# Fitting a minibinder to a loop-rich ferredoxin site

A surface made largely of loops poses an awkward chemical problem: exposed backbone groups need hydrogen-bond partners, while the greasy side chains between them need cover. This site, on a 4Fe-4S ferredoxin-type domain-containing protein from Gammaproteobacteria, also mixed in acidic and basic residues. All structures and outcomes here were computational predictions, with no assay behind them.

Target sequence: MKTTQRLAERLENPRILSRRRFFSMNWAIERPVDPAPDTSMRVSVCPPPYSAEESAFQSLCSGCGACLSACPVQALSLDAQGKSRFDYAERWCEGCEACAHACPSGALRSDRPWRLAVRAQINTRCTQTNMACGLCAEQCPQQAITLTAGQLPRVDDNCNGCGQCRLSCDMAAITLSL

Starting 69-residue minibinder: GREEEMKKYFRKFLKFAREQGKRLYNEEVTEELLEEFAKEIKTPEEKELYEMLRAQFREMYARLAAAAQ

Predicted starting complex, target first:
Amino acid sequence: MKTTQRLAERLENPRILSRRRFFSMNWAIERPVDPAPDTSMRVSVCPPPYSAEESAFQSLCSGCGACLSACPVQALSLDAQGKSRFDYAERWCEGCEACAHACPSGALRSDRPWRLAVRAQINTRCTQTNMACGLCAEQCPQQAITLTAGQLPRVDDNCNGCGQCRLSCDMAAITLSL
Amino acid sequence: GREEEMKKYFRKFLKFAREQGKRLYNEEVTEELLEEFAKEIKTPEEKELYEMLRAQFREMYARLAAAAQ
């Protein structure tokens, strides 16, 4: 219930991502740019939310792409084996269950937990030690982040790996890791 | 209190940075944004908060540089 309320509030105010995409000058550039290396997205993936345990997931996921198309934040991709994966380096999960509802095989199901295999880690780029911020704690739908004066914020075991704190951190002080 | 005012002012700067489509990856980007943000100072109280903000970022980047590799 509390997670659903916070998600709805975030969905109503997705300005950061939309504004950044509109601020791009890509349409004004008529010449192609060199493609970026694509290896970083492949290295930073984990099982999708709502997934069966990995062995069952491998049997159930056909690589059909329904979950990729359904995800409103484009957080899922296919790995080298054609299996759906969550991009924890560049994306985040809002817990909307769209991917689970779209999956035809039961590889993803909404009755499984909204939990990713990664956890948030907050590094020394964070200003909290000398300049109070607190955005990550306010944005955490699991209330997994505790602020202590003069210390880096602490991430506890309630973290479900969704990456919303990383998205909101203007200092880029938050990474997700296995 | 003064801490709360500084926090609110810092968040105003962060919102300004987001509106420019920028994250605060390094000192150069942050200093450029601070210079543009300075143009929005309207009161002596805001000037004091701005000078505190600049000082805090200078201290933070010095700390990050000392800790690097």
């Amino acid at each position: 219930m509390k997670t659903t309320q916070r998600l709805a509030e975030r969905l109503e105010n997705p300005r950061i991502l939309s504004r950044r995409r509109f601020f791009s000058m890509n349409w004004a550039i008529e010449r192609p740019v060199d493609p970026a290396p694509d290896t970083s997205m492949r290295v930073s993936v984990c099982p999708p939310p709502y997934s069966a345990e990995e062995s069952a997931f491998q049997s159930l996921c056909s690589g059909c792409g329904a979950c990729l198309s359904a995800c409103p934040v484009q957080a899922l991709s296919l790995d080298a084996q054609g299996k759906s994966r969550f991009d924890y380096a560049e994306r985040w999960c809002e817990g909307c269950e769209a991917c689970a509802h779209a999956c035809p095989s039961g590889a993803l199901r909404s009755d499984r937990p909204w939990r990713l295999a990664v956890r948030a880690q907050i590094n020394t780029r964070c200003t909290q030690t000398n300049m109070a911020c607190g955005l990550c704690a306010e944005q955490c739908p699991q209330q997994a982040i505790t602020l202590t004066a003069g210390q880096l914020p602490r991430v506890d075991d309630n973290c479900n790996g969704c990456g919303q704190c990383r998205l909101s951190c203007d200092m880029a002080a938050i990474t997700l890791s296995l | 209190g003064r801490e709360e005012e500084m926090k609110k002012y810092f968040r105003k700067f962060l919102k300004f940075a987001r509106e420019q489509g920028k994250r605060l990856y390094n000192e150069e980007v942050t200093e450029e944004l601070l210079e543009e943000f300075a143009k929005e100072i309207k009161t002596p109280e805001e000037k004091e908060l701005y000078e505190m903000l600049r000082a805090q970022f200078r201290e933070m980047y010095a700390r990050l540089a000392a800790a690097a590799q």

Each round was made from the best design so far and compared with it.

## Helix 3

Round 1 was F57L/Y61F. The binder's Phe57 had rested against the target's Met131 and Met171, and Tyr61 had only grazed Met171. In complex with the target, the variant was predicted to have higher affinity, and both edits were kept. Leu57 held on to Met131, Phe61 remained peripheral, and a shift in pose brought the binder's Met6 onto Met131. Better nonpolar cover of that methionine may have helped, though neither edit could be credited alone.

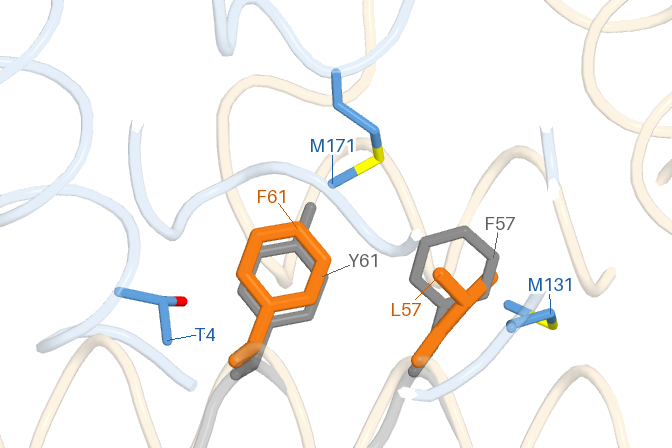
F57L/Y61F near the target's Met131 and Met171, with old side chains in gray, new ones in orange and target residues in blue. Each close-up shows one of several predicted models, with close polar atoms joined by dashes; only those that persist from model to model count as bonds in the text.

Round 2 tried R63M/L64M. Arg63 had hydrogen-bonded to the target's Thr124 backbone, and Leu64 had leaned on its Arg125. Binding-wise, the variant was predicted to be badly impaired. Met64 still met Arg125, but Met63 found no lasting partner and the pose moved. Methionine cannot replace arginine as a donor, although these contacts did not settle why the drop was so large.

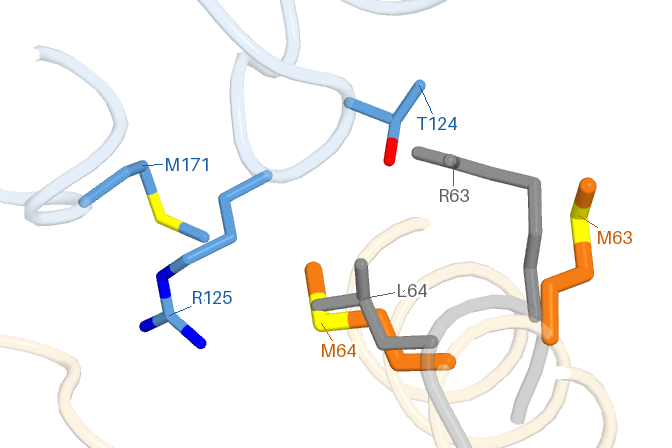
R63M/L64M beside the target's Thr124, Arg125 and Met171.

## Helix 1 near Asp170, and helix 3 near Met171

Round 3 made R18K, where the arginine had formed a salt bridge with the target's Asp170. Predicted binding after the edit was about unchanged, and Arg18 stayed. Lysine preserved the bridge and added a hydrogen bond to the target's Ser168 backbone, suggesting that either positive side chain could serve here.

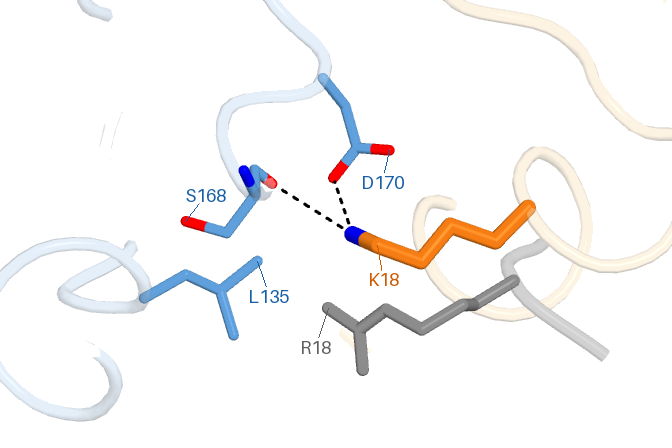
R18K with the target's Leu135, Ser168 and Asp170.

Round 4 was L14I, at a leucine that had lain against the target's Asp170. L14I strengthened predicted binding and was carried forward. Ile14 touched the target's Leu135 as well as Asp170. As the pose adjusted, the binder's Arg18 bonded to the Ser168 backbone, and its Arg23 settled against Asp170 while releasing the Arg166 backbone. Branching closer to the main chain probably suited the space beside Leu135.

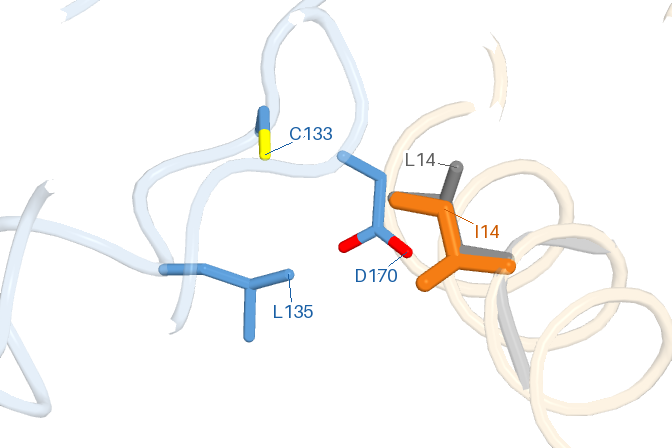
L14I among the target's Cys133, Leu135 and Asp170.

Round 5 looked at L57Y/F61H. By then Leu57 touched both target methionines, Met131 and Met171, while Phe61 brushed Arg125. The predicted call was a steep reduction in binding. Tyr57 reached only Met131, and His61 had no consistent contact. Elsewhere, the binder's Phe10 gained Ala132, but its Met6 left Met131 and its Leu24 left Met171. The more polar pair may have disturbed the nonpolar cover over these methionines.

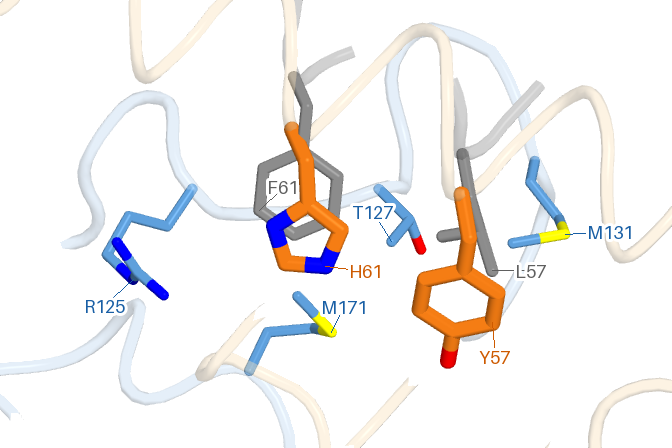
L57Y/F61H with the target's Arg125, Thr127, Met131 and Met171.

## The binder's loop and neighboring helices

Round 6 combined K7Y/K22V. Lys7 had sat against the target's Ala132, and Lys22 had skimmed Asp170. Predicted affinity went down sharply. The variant could not be placed reliably, leaving no new contacts to interpret. Removing two positive charges near the target's acidic residues was one possible cause, and a bulky ring at position 7 was another.

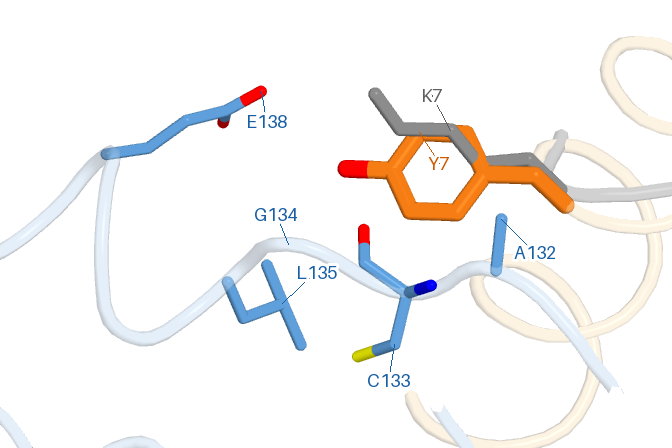
K7Y, one edit of the pair, near the target's Ala132, Cys133 and Glu138.

Round 7 was G21Y/Y25E. Gly21 had made no regular target contact, while Tyr25 had touched the target's Asp170 and Ala172 and bonded to Arg125 through its own backbone. For the complex, the pair was predicted to be strongly affinity-reducing. No trustworthy pose emerged. Either losing the flexible glycine or putting a carboxylate near Asp170 could have been responsible.

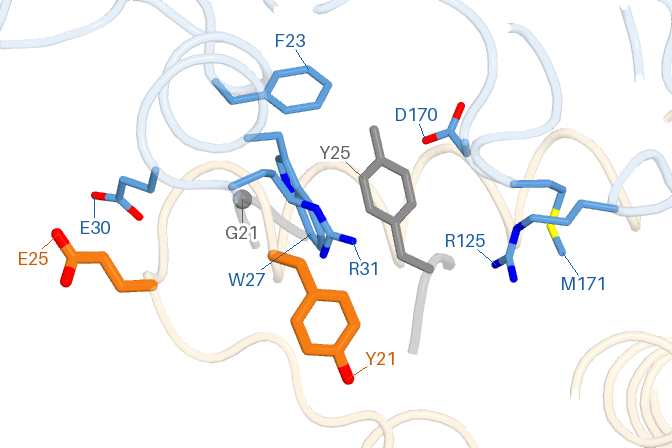
G21Y/Y25E with the target's Trp27, Arg125, Asp170 and Met171.

Round 8 tested I14M, replacing the isoleucine that spanned the target's Leu135 and Asp170. In binding terms, the modelled variant was severely impaired. Met14 kept Asp170 but traded Leu135 for Cys133. The binder's Met6 slipped off Met131, and its Arg23 bonded to the target's Arg166 backbone, bringing two positive charges close. Since only isoleucine had reached Leu135, shape seemed to matter beyond hydrophobicity.

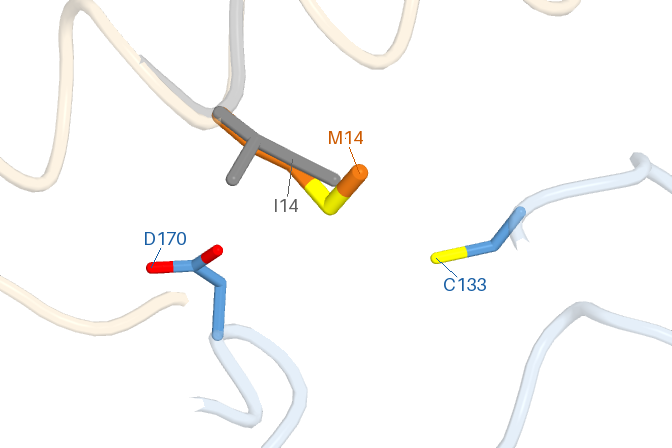
I14M next to the target's Cys133 and Asp170.

Round 9 paired K22H/R63E. Lys22 had been at the fringe of the target's Asp170, and Arg63 had donated to the Thr124 backbone. Binding after these edits was predicted to be much reduced. In the altered pose, His22 met the target's Ile16, outside the main site, and Glu63 hardly reached Asn130. The binder's more negative charge may have suited this surface poorly, but the two edits were not separated.

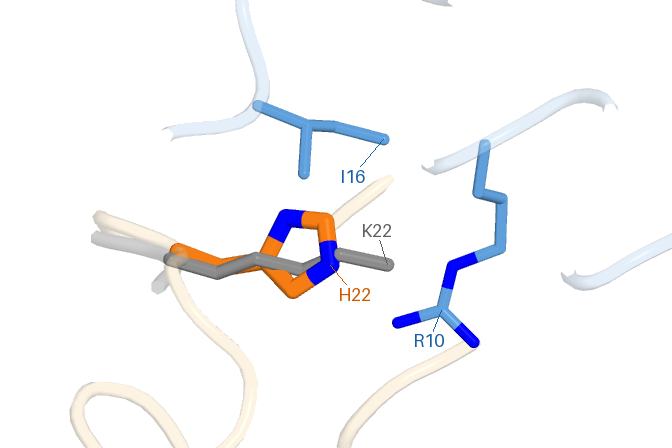
K22H, one edit of the pair, by the target's Arg10 and Ile16.

Round 10 made G21M alone, at the loop glycine with no settled target partner. G21M greatly weakened predicted binding, and the complex had no dependable geometry. Glycine allows backbone angles that other residues resist, so the loop may have needed it to turn.

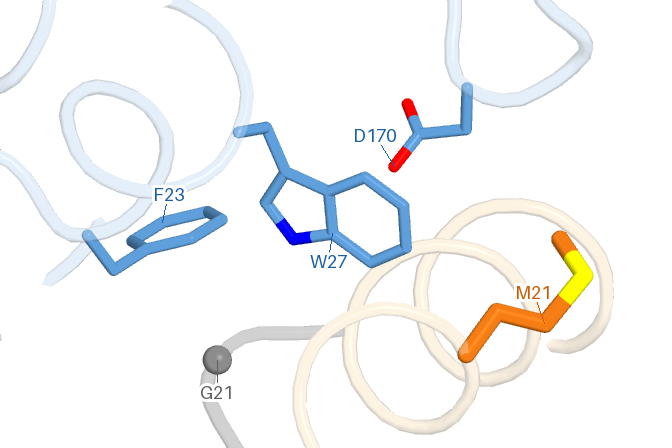
G21M near the target's Phe23, Trp27 and Asp170.

Round 11 looked at G21W, putting a large ring at that same noncontacting position. The prediction called for far weaker binding, again without a credible pose. Tyrosine, methionine and tryptophan had now all fared alike, consistent with either a backbone requirement or a lack of room.

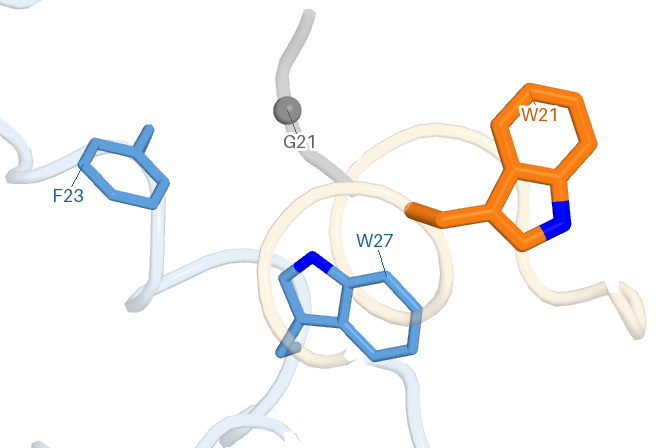
G21W near the target's Phe23 and Trp27.

Round 12 was Y25E/L57F. Tyr25 had covered the target's Asp170 and Ala172, and Leu57 its Met131 and Met171. Predicted affinity went down, plainly but not drastically. Glu25 retained the backbone bond to Arg125 but lost the ring's contacts, while Phe57 still touched both methionines. The binder's Met6 also came off Met131, and its Arg23 no longer lay snugly against Asp170. Thinner packing was a plausible cause. Because Y25E allowed a pose here, G21Y looked the likelier disruptor in round 7.

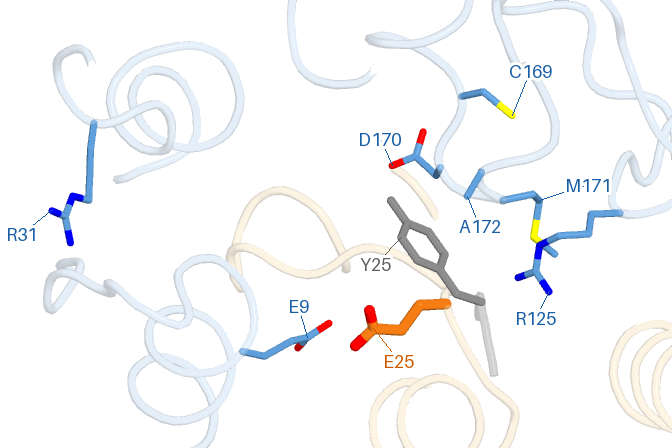
Y25E, one edit of the pair, with the target's Arg125, Asp170 and Ala172.

## Around Met131, Asp170 and Arg125

Round 13 tried F10W. Phe10 had nestled among the target's Thr127, Met131 and Cys133. In the complex, F10W was predicted to be a strongly affinity-reducing change. Trp10 kept those neighbors and added Met171, so contacts alone did not explain the result. The pose moved, perhaps because the larger ring displaced a close fit.

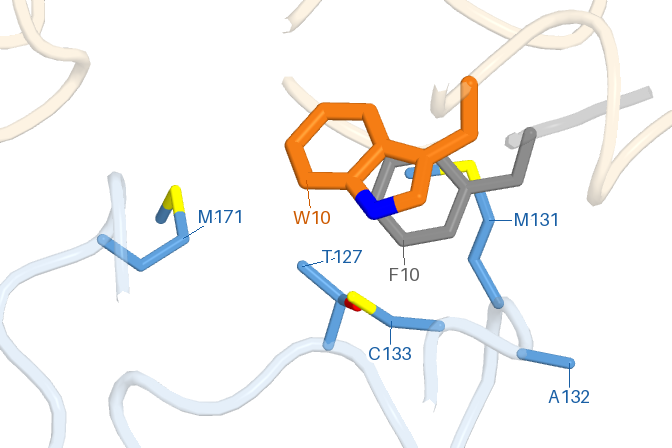
F10W among the target's Thr127, Met131, Cys133 and Met171.

Round 14 combined R18K/R23F. Both binder arginines had formed salt bridges with the target's Asp170. Arg18 had also bonded to the Ser168 backbone, and Arg23 to those of Leu167 and Cys169. Binding-wise, the prediction was much worse. Lys18 kept the bridge but not the Ser168 bond, while Phe23 merely rested against Asp170. R18K had been neutral in an earlier background, so suspicion fell mainly on R23F, whose ring offered neither charge nor donors.

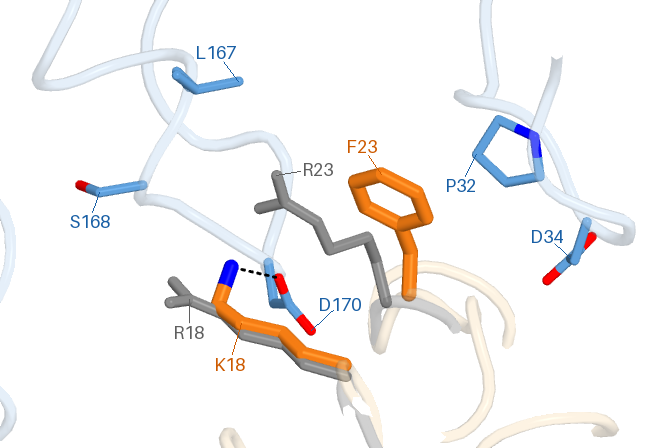
R18K/R23F with the target's Leu167, Ser168 and Asp170.

Round 15 was R11H/L53N. Arg11 had bonded to the target's Cys133 backbone, lain along Leu135 and paired with Glu138, while Leu53 had covered Met131. Computed binding after the edits was greatly reduced, and no convincing pose was found. Either edit could have hurt: histidine is shorter than arginine and mostly neutral, and asparagine makes poor cover for methionine.

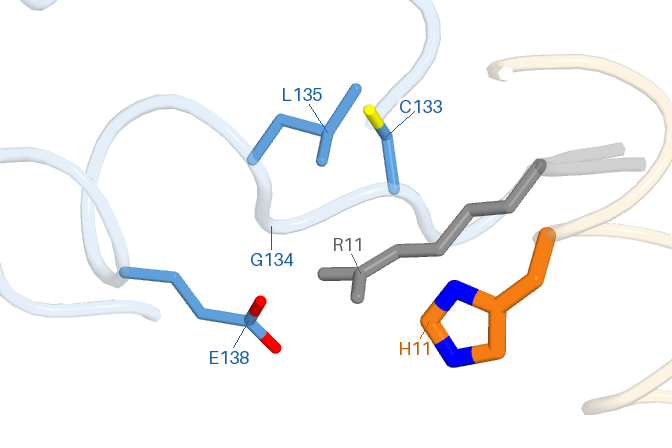
R11H, one edit of the pair, beside the target's Cys133, Leu135 and Glu138.

Round 16 made Q56K/L64Y. Gln56 had touched the target's Met131, and Leu64 its Arg125. The pair strengthened predicted binding and was kept. Lys56 stayed on Met131 and bonded to the Asn130 backbone. Tyr64 bonded to the Arg125 backbone and lay against both Arg125 and Met171. Each offered a nonpolar body with a polar tip, which probably suited this mixed surface, though their contributions were not isolated. Arg63 lost its bond to Thr124, so that bond appeared dispensable in this pose.

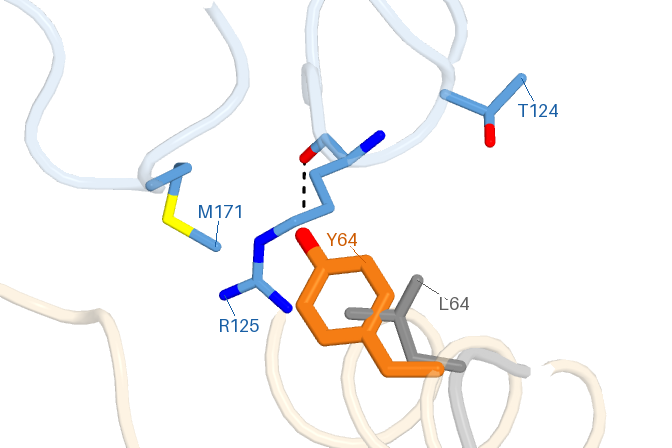
L64Y, one edit of the pair, with the target's Thr124, Arg125 and Met171.

## The whole interface

The overall best design carried L14I/Q56K/F57L/Y61F/L64Y. It was predicted to bind far better than the start, with a confidently modelled interface.

Final sequence: GREEEMKKYFRKFIKFAREQGKRLYNEEVTEELLEEFAKEIKTPEEKELYEMLRAKLREMFARYAAAAQ

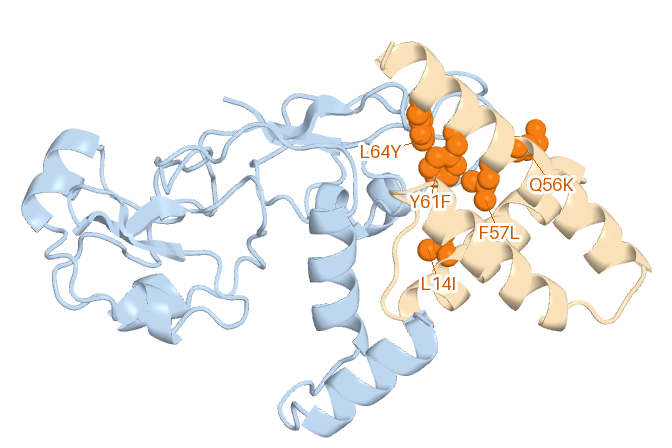
The final complex, with the target in pale blue, the binder in pale orange and side chains that differ from the start as orange spheres.

The predictions favored closely fitted nonpolar cover for the target's Met131 and Met171, supplied by the binder's Met6, Phe10, Leu24, Leu53 and Leu57. They preferred isoleucine at binder position 14, against the target's Leu135, and Tyr25 over its Ala172.

Around that core, they favored long positive side chains: Arg11 facing the target's Glu138, and Arg23 with arginine or lysine at 18 facing Asp170. Lys56 and Tyr64 together added donors for exposed target backbone while also packing against the surface.

The predictions argued against bulky replacements for Gly21, tryptophan at 10 and methionine at 14. Less directly, since the edits came in pairs, they also disfavored stripping positive charge from the binder's rim or making its methionine-facing side more polar.